Interviewer: The target is an HTH AraC/XylS-type domain-containing protein from Methylocystis bryophila: MARTTSSALPIRPTAVFVRGAYALIEANYQKELSITDISAALEIGPYHLMREFRRHIGIPMQALQSQFRVEFGKKLLRQGLPVAEVSLEAGFADQGHFTKRFREIVGAPAAAYQRNSQGVGA

The starting binder is a nanobody: EVQLVESGGGQVETGGSLRLSCQASGSTSSIVLMAWFRQRPGKEREFVATIGIGRGSTTYGSSVKGRFTISRDNAKSTVYLQMNSLKPEDTAVYYCYALAEDGSSWGQGTQVTVSS

This is the structural model for those sequences.
């Protein structure tokens, strides 16, 4: 009997889906590309994607998005934009969410971070 | 490694249409997903549309849904973005993106300008 090399379907490694989700979040963290949209784009179940992402990356997908948004927010704060404007530009629903996430990730209030980054002395 | 080349950009009037093409070359059999992103003047790059290589599932950004259509050549090396009912807000550099097993690839971009 002849053997063939094409009898099995390709298997896509879980790391590819996780890397894809990471890349999509990194490319569009300011916009509303939801977990559902990402899972549809990668053709994988949303709960499976979330479990594998956390397993491989070490944090949930939503936490990664917040980290990117806060890092972008730090850039805008250094440029001198008001905190309210920064929160919206970074993709947060409101200033309260931004301020809370900023403090959690950076370890200091956004306003204090901005003052230190601007070199404001007296 | 995968190389991507976009084409089909240009200038068009409000309400008009354009069709962008993205041809992939290199190790294209490892591609999992292809997508279009765009960068509008003064803005960060934003998601436009994706197409999965397996089932052909499509996803669209909210600002283009209903006006843009992503599709794939059955030969699997080219994806298209059909852009209808264009608005000045669609003026941007459009980038093709491919996710492959060995990493992500980006095209160099093609300019789309929508005039009033």
């Amino acid at each position: 009997m002849a053997r063939t090399t094409s009898s099995a379907l390709p298997i896509r490694p879980t790391a590819v889906f996780v890397r894809g989700a990471y890349a999509l979040i990194e490319a569009n963290y300011q916009k509303e590309l939801s977990i559902t949209d990402i899972s549809a784009a990668l053709e994988i179940g949303p709960y499976h994607l979330m479990r594998e992402f956390r397993r491989h990356i070490g944090i949930p997908m939503q936490a990664l998005q917040s980290q990117f948004r806060v890092e972008f927010g730090k850039k805008l704060l250094r440029q001198g934009l008001p905190v309210a404007e920064v929160s919206l530009e970074a993709g947060f629903a409101d200033q309260g969410h931004f301020t809370k996430r900023f403090r959690e990730i950076v370890g200091a209030p956004a306003a204090a971070y901005q003052r230190n980054s601007q070199g404001v002395g007296a | 490694e995968v190389q991507l080349v976009e084409s089909g950009g240009g200038q068009v009037e409000t309400g008009g249409s354009l069709r962008l093409s993205c041809q992939a070359s290199g190790s294209t059999s490892s591609i999992v997903l292809m997508a279009w992103f765009r960068q509008r003047p003064g803005k960060e790059r934003e998601f436009v549309a994706t197409i999965g290589i397996g089932r052909g599932s499509t996803t669209y950004g909210s600002s283009v849904k209903g006006r843009f259509t992503i599709s794939r050549d059955n030969a699997k090396s080219t994806v298209y973005l059909q852009m209808n009912s264009l608005k000045p807000e669609d003026t941007a550099v459009y980038y093709c993106y491919a996710l492959a097993e060995d990493g992500s690839s980006w095209g160099q971009g093609t300019q789309v300008t929508v005039s009033s």

Where do they meet?

Designer: On a mostly helical target surface, with Arg12 and Arg19 at one side, nonpolar residues such as Val16, Ala41 and Leu42 across it, and Glu43 in a loop. The binder's CDR1 lies against Arg12, Val16, Ala41 and Leu42, CDR2 bonds to Glu43, and CDR3 covers Val16, Arg19 and Gly20. Numbering is sequential along each chain. Every structure and outcome here is predicted, with no measurement behind it.

Interviewer: Binder Thr59 rests on target Asp37, and binder Asp102 grazes target Arg19. Hypothetically, would p.Thr59Leu with p.Asp102Tyr make binding worse or better?

Designer: Better, by prediction, so this design becomes the running best. Leu59 touches target Leu33, Asp37 and Ala41, while Tyr102 still only grazes Arg19. Fuller nonpolar packing may help, but framework contacts also shift, and neither mutation is isolated.

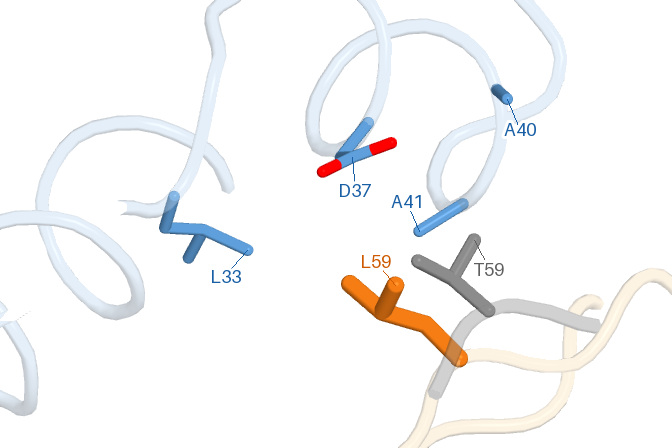
Binder p.Thr59Leu near target Leu33, Asp37 and Ala41, with the old side chain gray, the new one orange and target residues blue. Here and below, any dashes link polar atoms that lie close in one sampled model; some don't hold up in repeat predictions, and the text doesn't count them.

Interviewer: The binder's own Leu33 lies against target Leu42, and Leu59 has the contacts just described. What do p.Leu33Ile and p.Leu59Asp do to affinity?

Designer: They sharply reduce predicted affinity, leaving no reliable bound arrangement. Aspartate beside target Asp37 could be repelled, though the branched isoleucine may also fit poorly.

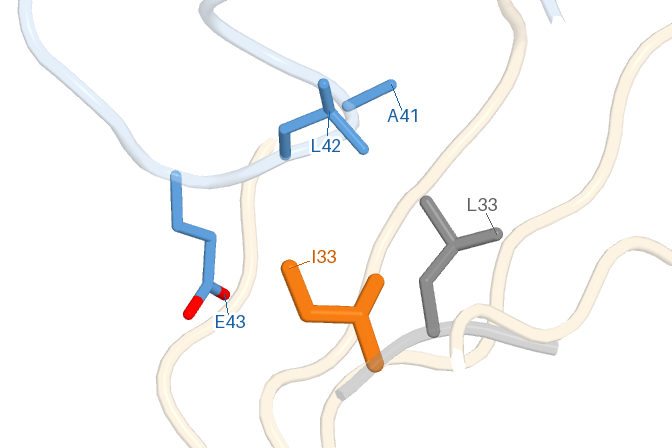
Binder p.Leu33Ile near target Ala41, Leu42 and Glu43.

Interviewer: I need a binder at least as good as the running best. Does p.Gly54Arg with p.Leu59Thr clear that bar? It replaces that same Leu59 and a glycine with a backbone hydrogen bond to target Glu43.

Designer: No, it is predicted to fall short. Arg54 loses that bond, and Thr59 touches target Ala40 and Ala41 but misses Leu33 and Asp37. Either loss could matter.

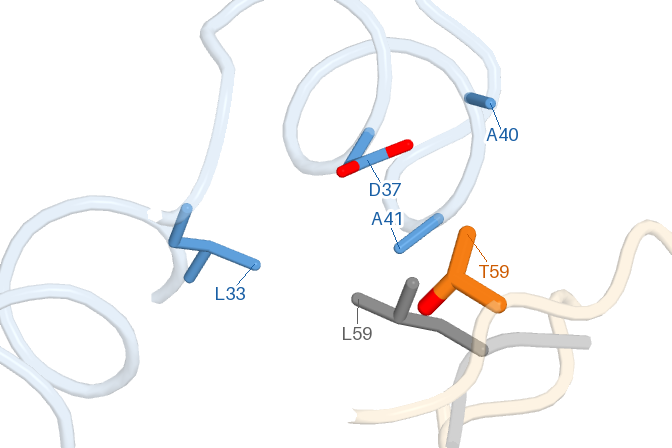
Binder p.Leu59Thr near target Leu33, Asp37, Ala40 and Ala41.

Interviewer: Binder Tyr97 brushes target Ala23, while binder Glu101 touches target Pro13 and has a backbone bond to Arg19. Would p.Tyr97Asn with p.Glu101Leu bind less well than the running best?

Designer: Yes, far less well in the prediction, with no dependable pose. Removing an acid near the target's arginines may hurt, as may losing an aromatic ring that could support the binder's fold.

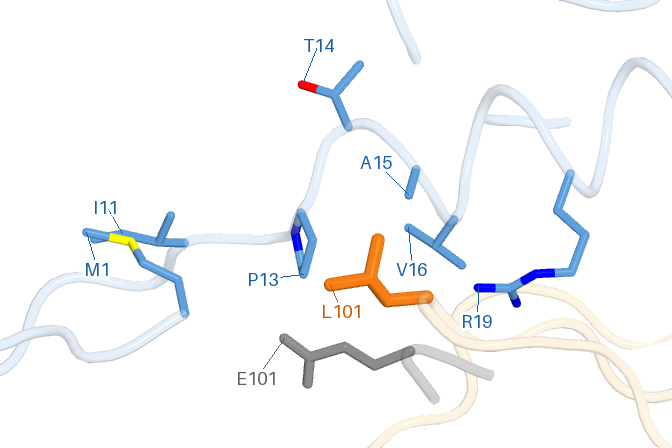
Binder p.Glu101Leu, overlaid on the earlier pose, near target Pro13, Val16 and Arg19.

Interviewer: Binder Gly56 has a backbone bond to target Glu43. Does p.Gly56Tyr, with p.Glu101Asn at that Pro13 and Arg19 contact, weaken or strengthen binding?

Designer: It greatly weakens modelled binding, and the placement becomes uncertain. Tyrosine may crowd the CDR2 turn, and asparagine again removes the charge at 101.

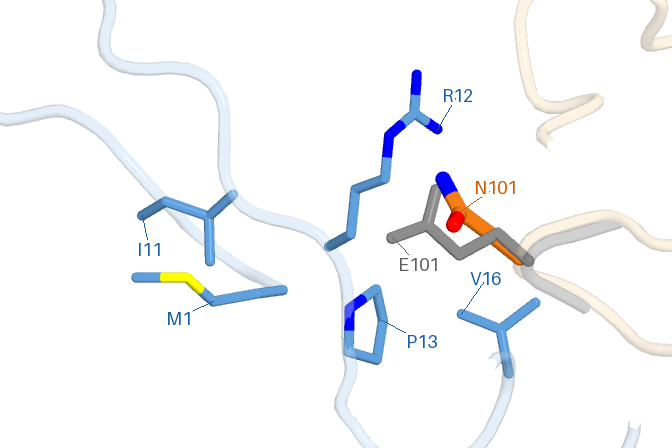
Binder p.Glu101Asn, overlaid on the earlier pose, near target Arg12, Pro13 and Val16.

Interviewer: Binder Arg55 leans on target Glu43 and makes a backbone bond to it. Binder Leu99 covers target Val16, Arg19 and Gly20. Do p.Arg55His and p.Leu99Lys damage the interface?

Designer: Yes, binding likely suffers badly, and no convincing complex emerges. Lysine would put positive charge on a nonpolar patch beside Arg19, although histidine may share the blame.

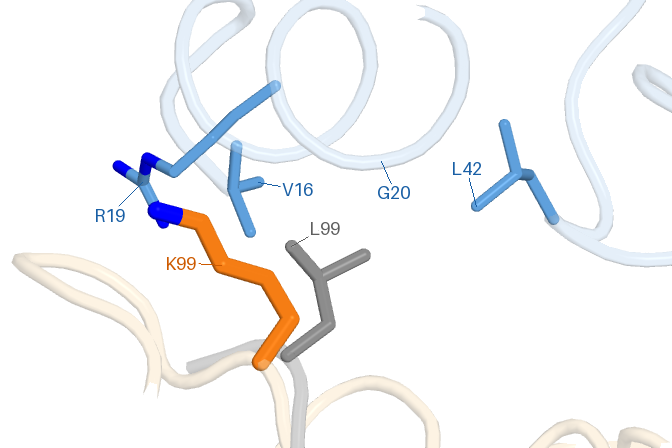
Binder p.Leu99Lys, overlaid on the earlier pose, near target Val16, Arg19 and Gly20.

Interviewer: Binder Ser104 just reaches target Arg19. Would p.Ser104Thr alone make binding worse or better?

Designer: Worse, as computed. Thr104 keeps no consistent contact with the target. Its extra methyl may sit awkwardly in this version of the loop, but the contacts explain little.

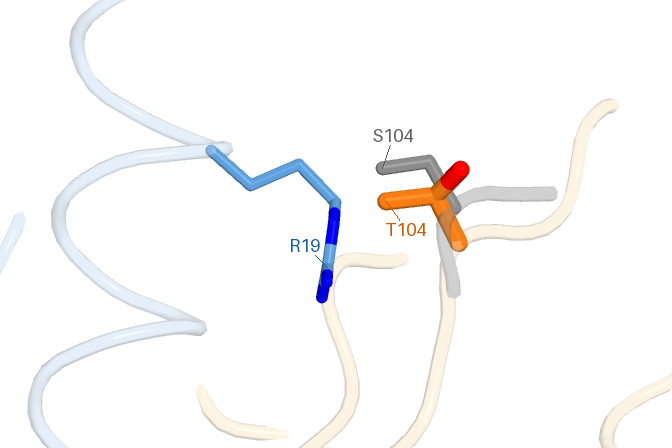
Binder p.Ser104Thr near target Arg19.

Interviewer: Binder Ala100 has a backbone bond to target Arg19. What does p.Ala100Glu do to affinity?

Designer: It raises predicted affinity and is carried forward. Glu100 keeps the bond, and new backbone bonds join binder Ile31 to target Arg12 and binder Gly103 to target Arg19. Negative charge near these arginines may help the loops settle, though Glu100 shows no salt bridge.

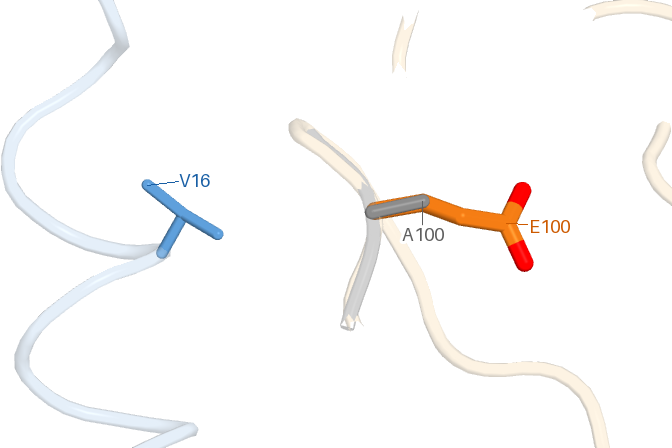
Binder p.Ala100Glu near target Val16.

Interviewer: Binder Leu59 still spans target Leu33, Asp37 and Ala41. Is p.Leu59Ile at least as good as the new running best?

Designer: No, its predicted binding falls short. Ile59 keeps target Asp37 and Ala41 but trades Leu33 for Ala40. Like threonine, it branches close to the backbone, so leucine's reach toward target Leu33 may be what counts.

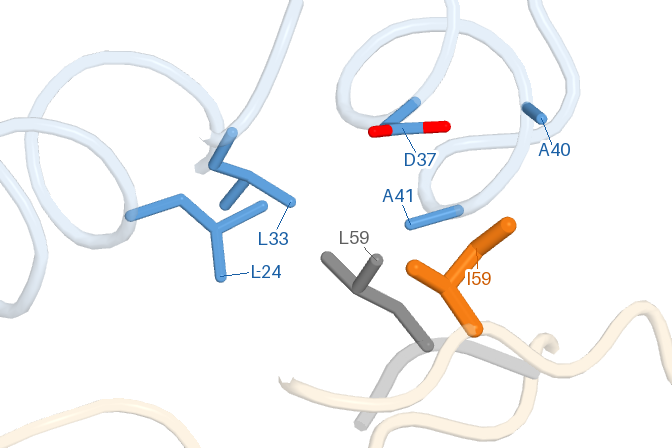
Binder p.Leu59Ile near target Leu33, Asp37, Ala40 and Ala41.

Interviewer: Binder Tyr97 skims target Ala23, and binder Gly103 has its new bond to target Arg19. Would p.Tyr97Gln with p.Gly103Ser bind less well?

Designer: Yes, it is expected to bind far less well, with no trustworthy pose. Both designs replacing Tyr97 fare badly, suggesting a structural role, but each has a second mutation. Here serine could distort the loop.

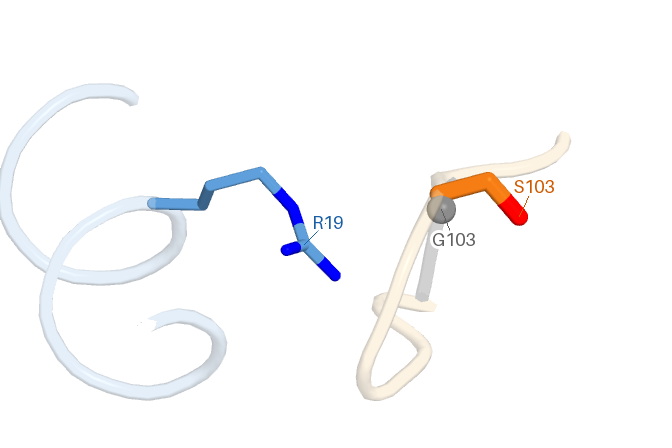
Binder p.Gly103Ser, overlaid on the earlier pose, near target Arg19.

Interviewer: Binder Leu33 meets target Leu42. Binder Glu101 now forms a salt bridge with target Arg12, besides its Pro13 and Arg19 contacts. Do p.Leu33Arg and p.Glu101Asp weaken or strengthen binding?

Designer: They severely weaken predicted binding, and the binder finds no clear position. Arginine seems ill suited to a nonpolar contact, whereas aspartate keeps the charge with less reach. This pair cannot separate the effects.

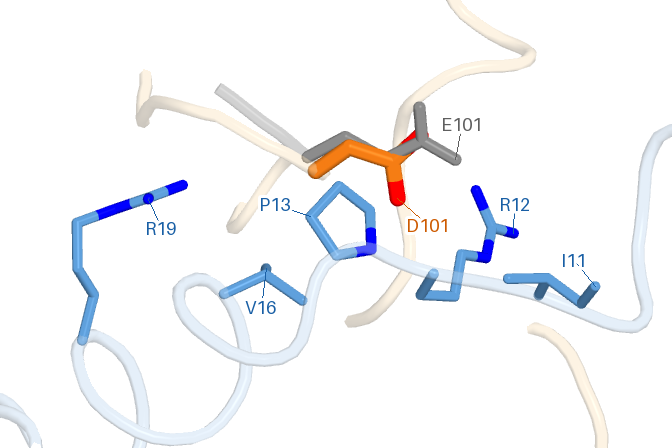
Binder p.Glu101Asp, overlaid on the earlier pose, near target Arg12, Pro13 and Arg19.

Interviewer: Binder Leu99 sits on target Val16, Arg19 and Gly20, and binder Tyr102 now rests on target Pro13. Do p.Leu99Asn and p.Tyr102Leu harm the interface?

Designer: Yes, binding likely suffers greatly, and no contacts can be assigned reliably. As with lysine, a polar residue at 99 may spoil the nonpolar packing. Losing the ring against proline could add to that.

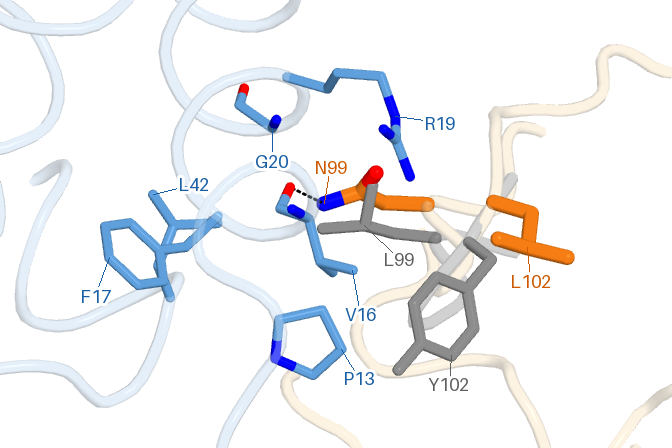
Binder p.Leu99Asn and p.Tyr102Leu near target Pro13, Val16, Arg19 and Gly20.

Interviewer: Binder Glu101 engages target Arg12, Pro13 and Arg19, while binder Ser104 hardly reaches that last arginine. Would p.Glu101Asp with p.Ser104Thr be worse or better?

Designer: Better, by prediction, and both join the running best. Asp101 retains the salt bridge, Pro13 packing and backbone bond, while Thr104 hydrogen-bonds to target Arg19. Binder Ser30 and Glu44 gain bonds to target Arg12 and Tyr29, respectively. Since threonine alone hurts the earlier design, its effect seems to depend on its neighbours, perhaps Asp101 or Glu100. This also points to Arg33 as the likelier problem in the other Asp101 design.

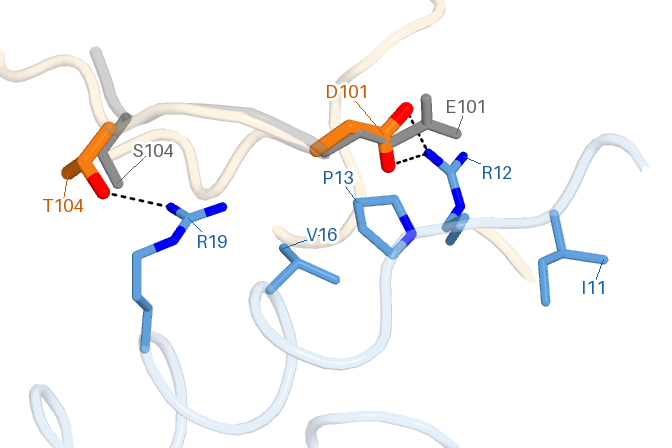
Binder p.Glu101Asp and p.Ser104Thr near target Arg12, Pro13 and Arg19.

Interviewer: Binder Gly54 and Arg55 both make backbone bonds to target Glu43, and Arg55 also leans on it. What do p.Gly54Ala and p.Arg55Tyr do to affinity?

Designer: They leave predicted affinity about the same, so the running best stays. Both new residues touch target Leu9, and the Glu43 contacts survive. Those backbone bonds may matter more than the added packing.

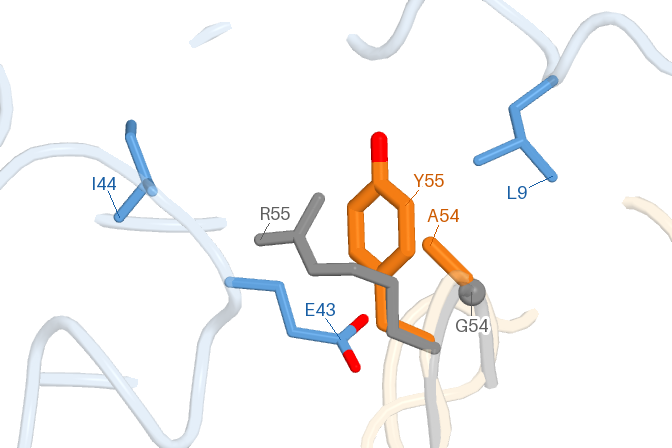
Binder p.Gly54Ala and p.Arg55Tyr near target Leu9, Glu43 and Ile44.

Interviewer: Binder Thr50 lightly touches target Leu24 and Ala41, and binder Gly54 bonds to target Glu43. Does p.Thr50Trp with p.Gly54Tyr at least match the running best?

Designer: No, it falls short in the prediction. Tyr54 keeps the bond, and Trp50 reaches target Gly20, Leu24, Ala41 and Leu42. However, binder Leu33 loses target Leu42, and binder Phe47 loses target Leu33. The added bulk may displace useful packing.

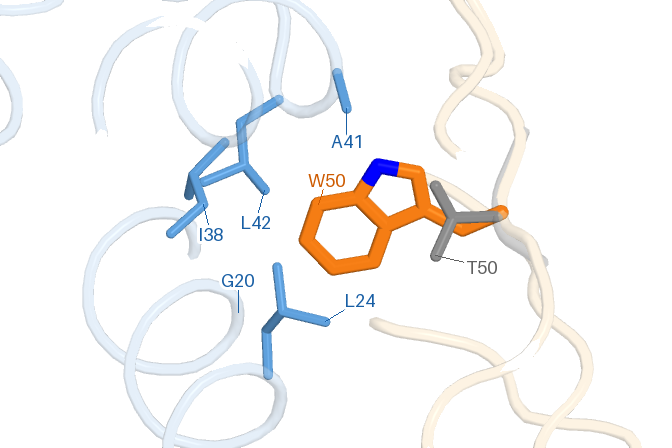
Binder p.Thr50Trp near target Gly20, Leu24, Ala41 and Leu42.

Interviewer: Binder Ser57 nestles against target Glu43, bonding through backbone and side chain. Binder Gly103 bonds to target Arg19. Would p.Ser57Tyr with p.Gly103Asp bind less well?

Designer: Yes, less well, as modelled. Asp103 keeps its backbone bond, but Tyr57 leaves Glu43 for target Ala40 and Ala41, and the framework's bond to target Tyr29 disappears. Losing serine's hydrogen bonds is a plausible cause, though it is not isolated.

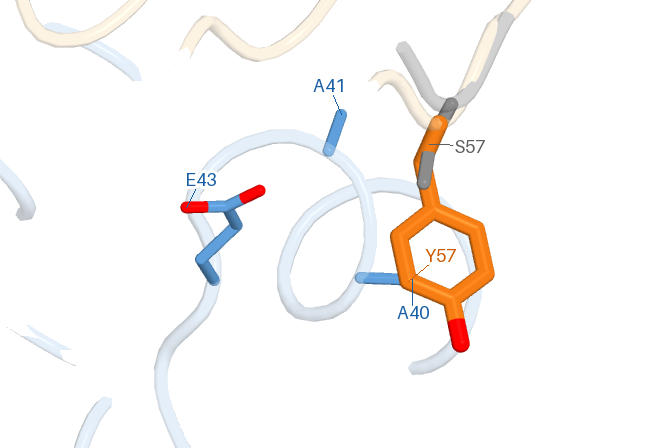
Binder p.Ser57Tyr near target Ala40, Ala41 and Glu43.

Interviewer: Given binder Gly54's backbone bond to target Glu43, does p.Gly54Ala alone damage the interface?

Designer: No, binding likely holds, and the running best is unchanged. Ala54 keeps the bond, so a methyl appears to fit. That suggests p.Arg55Tyr is roughly neutral beside it too.

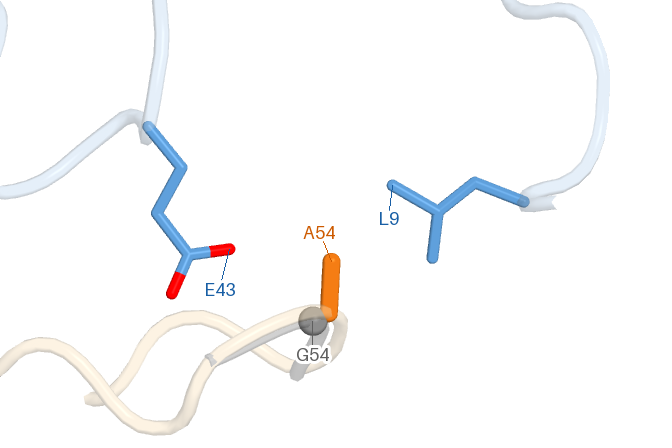
Binder p.Gly54Ala near target Leu9 and Glu43.

Interviewer: Which design is best overall?

Designer: The one carrying p.Thr59Leu, p.Ala100Glu, p.Glu101Asp, p.Asp102Tyr and p.Ser104Thr. It is predicted to bind far better than the start, with a confidently modelled interface: EVQLVESGGGQVETGGSLRLSCQASGSTSSIVLMAWFRQRPGKEREFVATIGIGRGSTLYGSSVKGRFTISRDNAKSTVYLQMNSLKPEDTAVYYCYALEDYGTSWGQGTQVTVSS

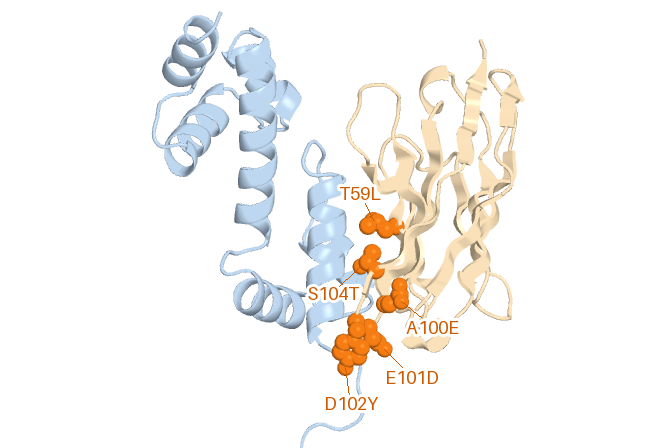
The final complex, with the target pale blue, the binder pale orange and side chains that differ from the start as orange spheres.

Interviewer: What does this target want from a binder?

Designer: Around target Arg12 and Arg19, the predictions favor an acidic CDR3 with Glu100 and Asp101, supported by backbone bonds from binder Ser30, Ile31 and Gly103. Binder Thr104 suits that setting, and Tyr102 covers target Pro13.

On the nonpolar surface, they favor leucines at binder positions 33, 59 and 99, facing target Leu42, Leu33 and Val16, respectively. At target Glu43, they favor an intact CDR2 backbone from 54 to 57, with Gly56 and the small hydroxyl side chain of Ser57, while tolerating Ala54 and Tyr55.

They argue against charged or polar replacements for those leucines, isoleucine at 59, an uncharged residue at 101, losing Tyr97, and large rings at 50, 56 or 57. Most of these warnings come from paired mutations, so the blame on any one position remains an inference.